Client: My target is a bacterial DUF2384 domain-containing protein, and the site is a patch of helices and adjoining loops. I am starting from a 66-residue minibinder.

Target: MVNELQAVVAELGGETTLGRALRTTNDLQSAIREGFPQMVVGSVMNSSGLTLRQLSATLDLSPRSLQRRRHSGRLARYESDRIYRLARIVALAKQYIGDEDTATRWLKRPNRALGGQVPLELIDTELGARAVENALGRIAYGGVS

Starting binder: SEEEDEELVDLVVAAVIEAAGLGEDAKEALRKMSGSDLLDEYLNATGEAPPETLQRMRDLIKREKQ

Computed backbone of the complex, before any changes:
Amino acid sequence: MVNELQAVVAELGGETTLGRALRTTNDLQSAIREGFPQMVVGSVMNSSGLTLRQLSATLDLSPRSLQRRRHSGRLARYESDRIYRLARIVALAKQYIGDEDTATRWLKRPNRALGGQVPLELIDTELGARAVENALGRIAYGGVS
Amino acid sequence: SEEEDEELVDLVVAAVIEAAGLGEDAKEALRKMSGSDLLDEYLNATGEAPPETLQRMRDLIKREKQ
């Protein structure tokens, strides 16, 4: 199974990018509340294969706010929470599908199990993100039960 | 082996055609896909994969990237 904490931390750019040790879920929650360093945006763009415009649209965030002071400053708490949501979905997709290129493509294309909707377009809400997580779970576990 | 990979691809292509309701004319296009594109089509069409099939596709994709 995925070590969910460490997989998510990797998609965010690791402890180096986050600027702190992240050993427990409580550490990650504290990092979200404090606001991620702005450099996390670049890390998530790289790990998801999204442009800044796509990332902003996916999470219903302002591209201007995300570009502000890329190498210093911090994202707002709500921006960090939404970026965490994306990082979790990307980590799950990579783990359950088992190939990064396939996982990032799967996230970007219309999906029959999701009623023809694009997975990345659903994660702007908690309900949509849950639907994507359920579809990934069916890939990993549904074929054997 | 190349024969085992070819058998895997044929199995996956057949499953995509059946699940997505495609005609036999889609077979050649699907067979020409990279392993990564084919796996995506397979997961999109079926929503799941037997663990052995998924692992064999992962292995095929890994060899293609070498």
């Amino acid at each position: 199974m995925v070590n969910e904490l460490q997989a998510v931390v990797a998609e965010l750019g690791g402890e180096t990018t986050l600027g702190r040790a992240l050993r427990t879920t409580n550490d990650l929650q504290s990092a979200i509340r404090e606001g991620f360093p702005q450099m996390v945006v670049g890390s998530v763009m790289n790990s998801s294969g999204l442009t800044l415009r796509q990332l902003s649209a996916t999470l219903d965030l302002s591209p201007r706010s995300l570009q502000r002071r890329r190498h210093s400053g911090r994202l707002a708490r709500y921006e960090s929470d939404r970026i965490y949501r994306l990082a979790r979905i990307v980590a799950l997709a990579k783990q359950y599908i088992g190939d990064e290129d396939t996982a990032t493509r799967w996230l970007k294309r219309p999906n029959r199990a999701l009623g023809g909707q694009v997975p990345l377009e659903l994660i702007d809400t908690e309900l949509g993100a849950r639907a994507v997580e359920n579809a990934l779970g069916r890939i990993a576990y549904g074929g054997v039960s | 082996s190349e024969e085992e990979d070819e058998e895997l691809v044929d199995l996956v292509v057949a499953a995509v055609i059946e699940a997505a309701g495609l005609g036999e004319d889609a077979k050649e296009a699907l067979r020409k896909m990279s392993g990564s594109d084919l796996l995506d089509e397979y997961l999109n069409a079926t929503g799941e994969a037997p663990p052995e099939t998924l692992q064999r596709m992962r292995d095929l994709i890994k060899r293609e990237k070498q």

Consultant: All structures and outcomes here are computed, so treat them as plausible but untested. Each step makes a replacement in the template, meaning the best design so far.

Client: Start with N44V. In the binder's third helix, Asn44 hydrogen-bonds to the backbone of target Pro110. If built, would this variant beat the template at binding?

Consultant: Probably not; it is predicted to fall short, so the template stays. No reliable bound arrangement emerges. Valine's side chain cannot make that hydrogen bond, and in this design apparently nothing makes up for it.

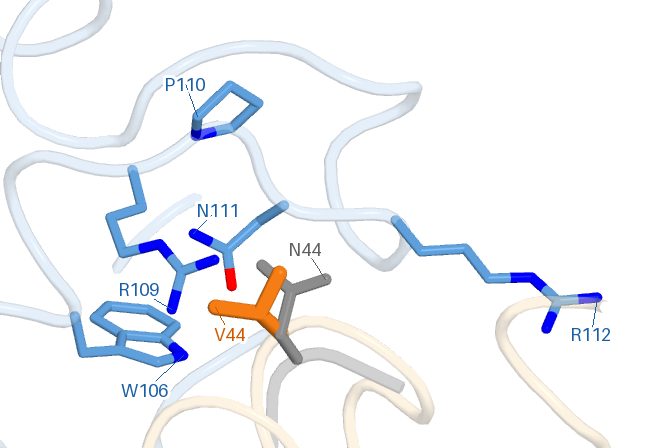
N44V, with the old side chain gray, the new one orange, and target Trp106, Arg109, Pro110, Asn111 and Arg112 blue. Here and below, any dashes link polar atoms that lie close in one sampled model; the text goes by what most predictions agree on, which may be fewer bonds.

Client: On the same helix, Leu39 rests against target Thr102. Is L39V an upgrade?

Consultant: No, a large predicted downgrade, and we keep leucine. The binder can no longer be placed with confidence. Valine is shorter and less suited to helices, so it may fail to reach the threonine or unsettle the helix.

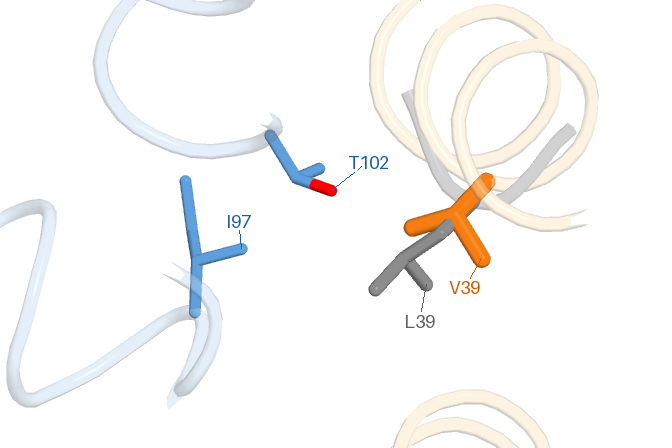
L39V beside target Ile97 and Thr102.

Client: Binder Asp40 lies against target Arg105 and forms a salt bridge with Arg109. Rate D40L: helps, hurts, or neutral?

Consultant: It helps in the prediction, and becomes the template. Leu40 touches both arginines and target Trp106. Binder Ser36 gains a hydrogen bond to target Asp101, while binder Asn44 loses its bond to Pro110 and binder Lys65 its salt bridge to Asp101. Arginine has a greasy stem beneath its charge, so covering those stems and the tryptophan probably outweighs the lost polar contacts.

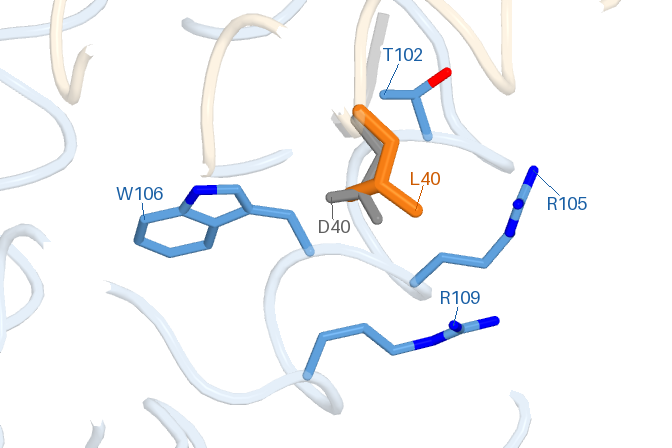
D40L among target Thr102, Arg105, Trp106 and Arg109.

Client: Binder Ser36 now hydrogen-bonds to target Asp101, Thr102 and Arg105. What happens to binding with S36P?

Consultant: It is predicted to go down, so serine stays. Proline only grazes Thr102 and Arg105. With neither a hydroxyl nor a backbone NH to donate, it presumably cannot satisfy this polar cluster.

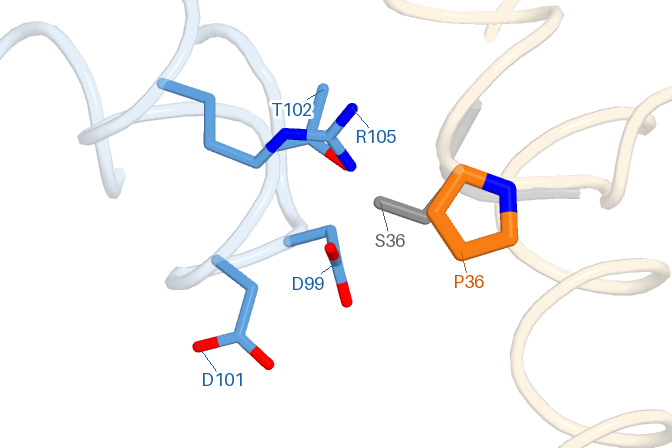
S36P near target Asp99, Asp101, Thr102 and Arg105.

Client: Leu43, also in the binder's third helix, nestles against target Ile97 and Ile139. What's the verdict on L43S?

Consultant: Unfavorable: much weaker predicted binding, so the template is unchanged. There is no dependable docking to inspect. A small polar serine probably leaves those hydrophobic isoleucines without a partner.

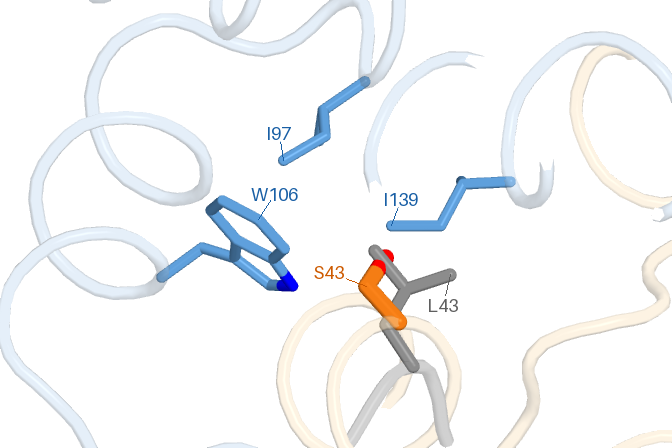
L43S facing target Ile97, Trp106 and Ile139.

Client: Back to binder Leu40, against target Arg105, Trp106 and Arg109. Would L40F beat the template?

Consultant: Probably not; they are predicted to be even, and leucine stays. Phenylalanine touches the same residues. Binder Ser36 trades its bonds to target Asp101 and Arg105 for bonding to Asp99, and binder Lys65 regains its bridge to Asp101. This template seems to accommodate the ring through shifts that roughly cancel.

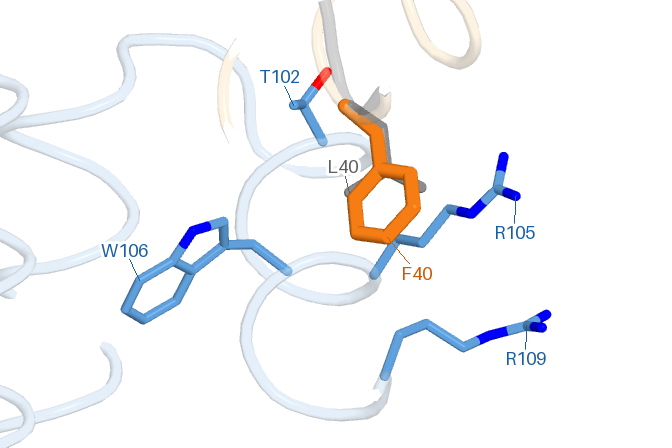
L40F among target Thr102, Arg105, Trp106 and Arg109.

Client: In the binder's fourth helix, Leu54 only brushes target Tyr96, Ile97, Ile139 and Ala140. Is L54P an upgrade?

Consultant: No, a severe computed downgrade, which we discard. No trustworthy complex emerges. Proline interrupts a helix's backbone hydrogen bonding, so the damage may owe more to the binder's fold than to those light contacts.

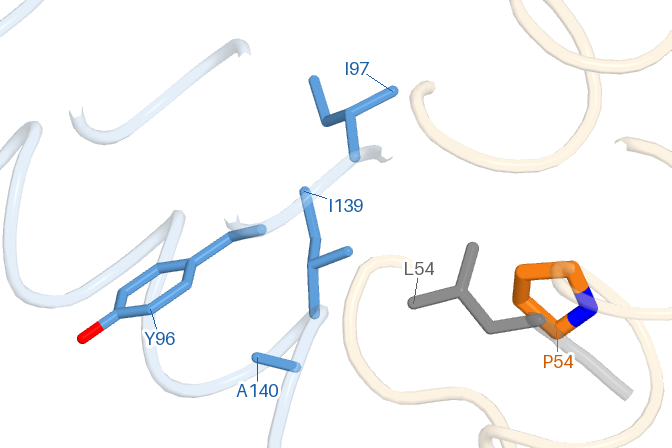
L54P near target Tyr96, Ile97, Ile139 and Ala140.

Client: The next step is L40M, again replacing the leucine on target Arg105, Trp106 and Arg109. Helps, hurts, or neutral?

Consultant: It is predicted to hurt, so Leu40 remains. Methionine keeps the arginines but touches target Thr102 instead of Trp106, and binder Asn44 recovers its bond to target Pro110. Losing the tryptophan is a plausible cost, as is pinning down a more flexible side chain.

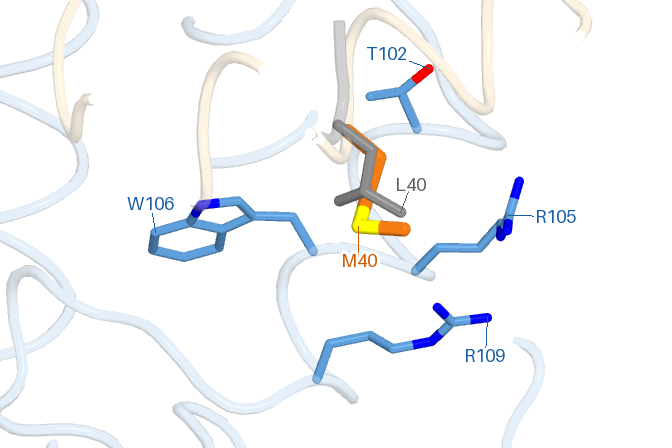
L40M among target Thr102, Arg105, Trp106 and Arg109.

Client: Ala19, in the binder's first helix, hydrogen-bonds through its backbone to target Arg112. What happens to binding with A19W?

Consultant: It is expected to stay put, so we keep alanine. The backbone bond survives, and binder Pro51 picks up contact with target Val144. The big ring finds no target partner of its own, which may be why it adds nothing.

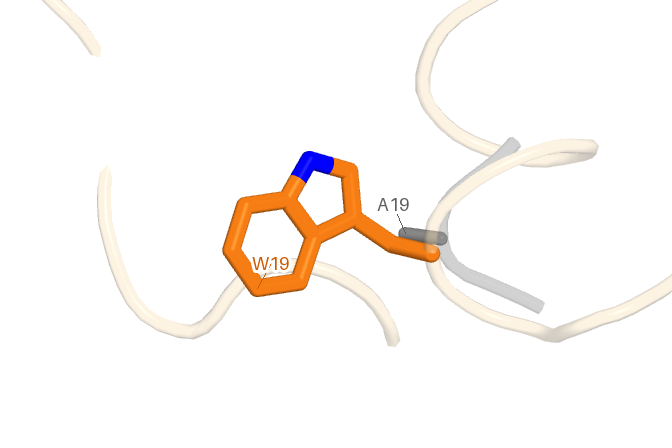
A19W, with no target residue close enough to be drawn.

Client: Ala49, in the loop after the binder's third helix, skims target Ile139 and Gly142. What's the verdict on A49S?

Consultant: Favorable: stronger predicted binding, and a new template. Serine still only skims those residues, plus target Gly143, while binder Asn44 gains a hydrogen bond to target Asn111. Serine's own contacts explain little; perhaps it adjusts the loop and the neighboring helix.

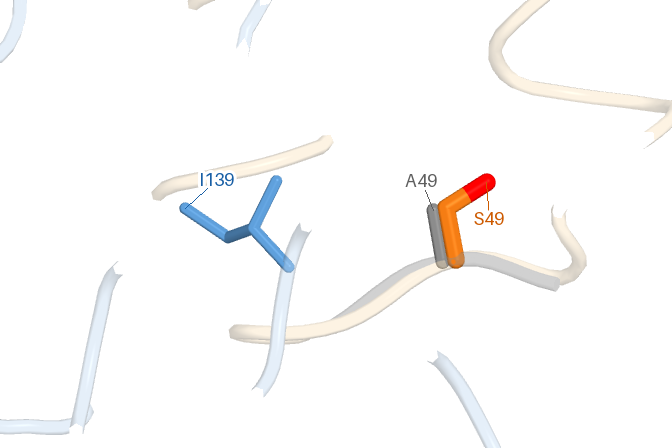
A49S beside target Ile139.

Client: Next door, binder Glu48 leans on target Gly142. Would E48Q outdo the template?

Consultant: Probably not; the prediction is a tie, and glutamate stays. Glutamine leans on the same glycine. The side chains are similar in shape, so the charge seems unimportant here.

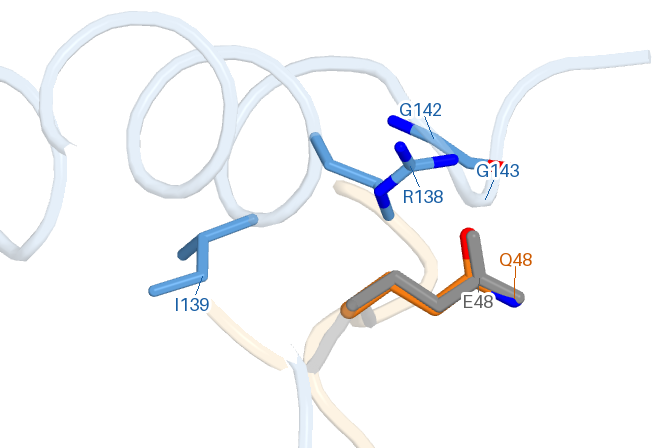
E48Q near target Arg138, Ile139, Gly142 and Gly143.

Client: Return to binder Ala19 and its backbone bond to target Arg112. Is A19V an upgrade?

Consultant: No, more of a predicted sidegrade, so it is not carried forward. Valine makes no consistent contact with the target. Since tryptophan keeps the bond and valine loses it with the same outcome, it probably contributes little.

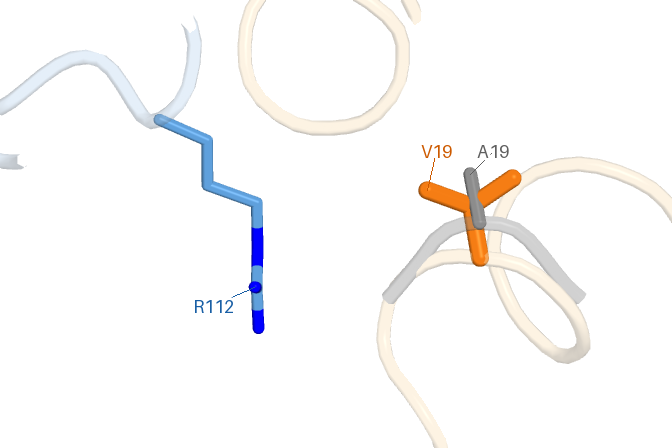
A19V beside target Arg112.

Client: Binder Asn44 now hydrogen-bonds to target Asn111. How do you rate N44V on this template?

Consultant: It is predicted to help greatly, and joins the template. Val44 sits against target Arg109 and Asn111, and its backbone hydrogen-bonds to that of Arg112. The same replacement hurts the starting design, which lacks only D40L+A49S. Those changes may seat the helix so that valine's packing repays the loss of asparagine, though we cannot tell whether one or both are needed.

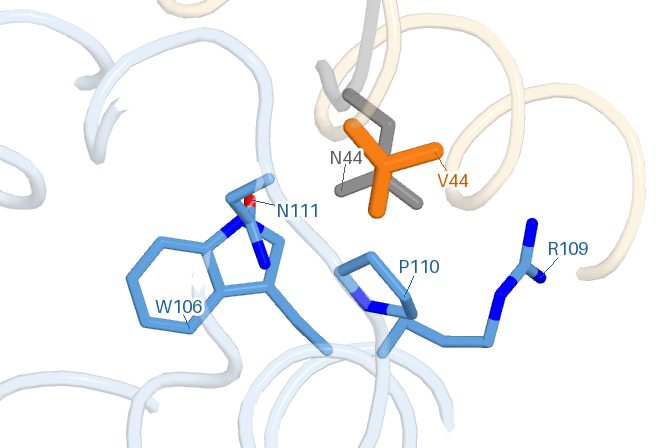
N44V among target Trp106, Arg109, Pro110 and Asn111.

Client: Gly47, in the binder's loop, lightly touches target Ala113, Ala135, Arg138 and Ile139. What happens to binding with G47L?

Consultant: It is predicted to drop sharply, so glycine stays. The variant finds no convincing position on the target. There may be no room for a side chain, or the loop may need a backbone turn that glycine makes most easily.

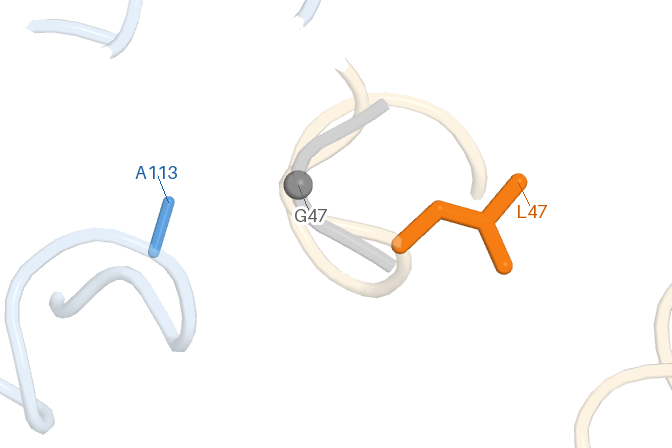
G47L laid onto the earlier design's pose, beside target Ala113.

Client: Ile61, in the binder's fourth helix, rests on target Asp99. What's the verdict on I61Y?

Consultant: Unfavorable: far weaker modelled binding, and we keep isoleucine. Tyrosine maintains the contact and even hydrogen-bonds to Asp99, but binder Ser36 loses its bonds to target Asp101, Thr102 and Arg105. The larger ring may pry that polar cluster apart.

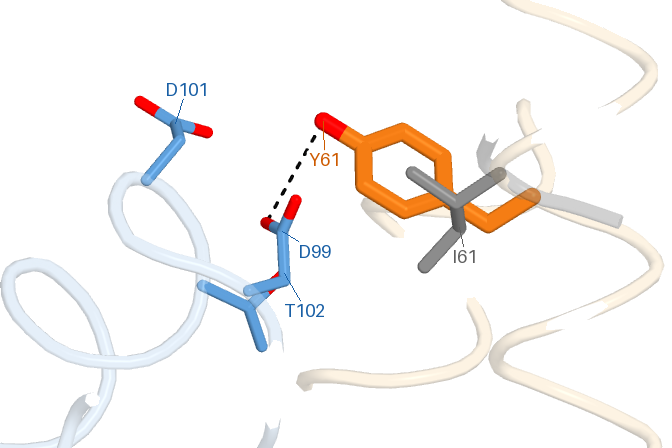
I61Y near target Asp99, Asp101 and Thr102.

Client: Binder Leu40 still covers target Arg105, Trp106 and Arg109. Would L40F beat the present template?

Consultant: Probably not; it is predicted to fall far short, so leucine stays. The ring touches the same residues. Binder Ser36 loses its bond to Arg105 while gaining bonds to target Asp99 and, through its backbone, Thr102. Binder Asp37 also comes close to target Asp101, a like charge. With N44V+A49S present, the interface may be less able to absorb the bulk it tolerates without them.

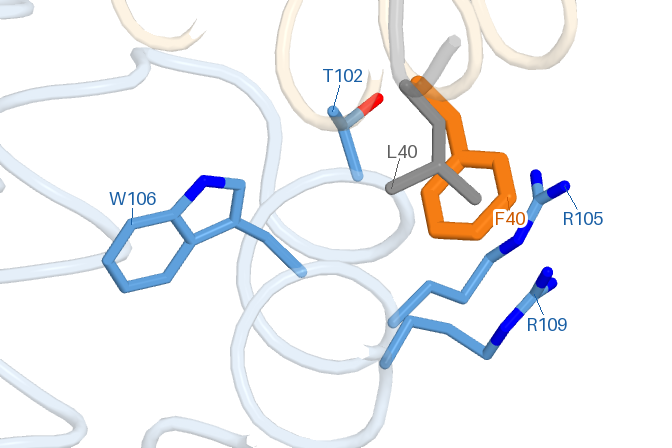
L40F with target Thr102, Arg105, Trp106 and Arg109.

Client: Which design comes out best overall?

Consultant: D40L+N44V+A49S, which has a confidently modelled interface and is predicted to bind far better than the start.

Its sequence is: SEEEDEELVDLVVAAVIEAAGLGEDAKEALRKMSGSDLLLEYLVATGESPPETLQRMRDLIKREKQ

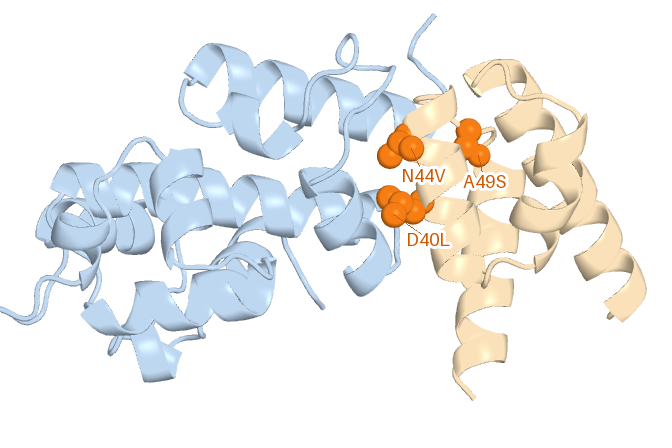
The whole final complex, with the target pale blue, the binder pale orange, and the D40L+N44V+A49S side chains as orange spheres.

Client: So what does this target want from a binder?

Consultant: The predictions favor a hydrophobic face on the binder's third helix: Leu39 on target Thr102, Leu43 on target Ile97 and Ile139, and Leu40 across target Arg105, Trp106 and Arg109. Valine is favored at 44 once Leu40 and Ser49 are present.

At the edge of that face, they favor Ser36 with its hydrogen bonds intact. Binder Asp37, Glu41 and Lys65 pair with target Arg105, Arg109 and Asp99 respectively, and binder Arg58 bonds to the backbone of target Tyr96 and Ile97, though no step tests these. Binder positions 19 and 48 tolerate the replacements tried.

The predictions argue against shrinking binder Leu39 or Leu43, proline at 36 or 54, methionine or phenylalanine at 40, and extra bulk at 47 or 61. They also favor revisiting a replacement after its neighbors change, because the same side chain can fare very differently on a new template.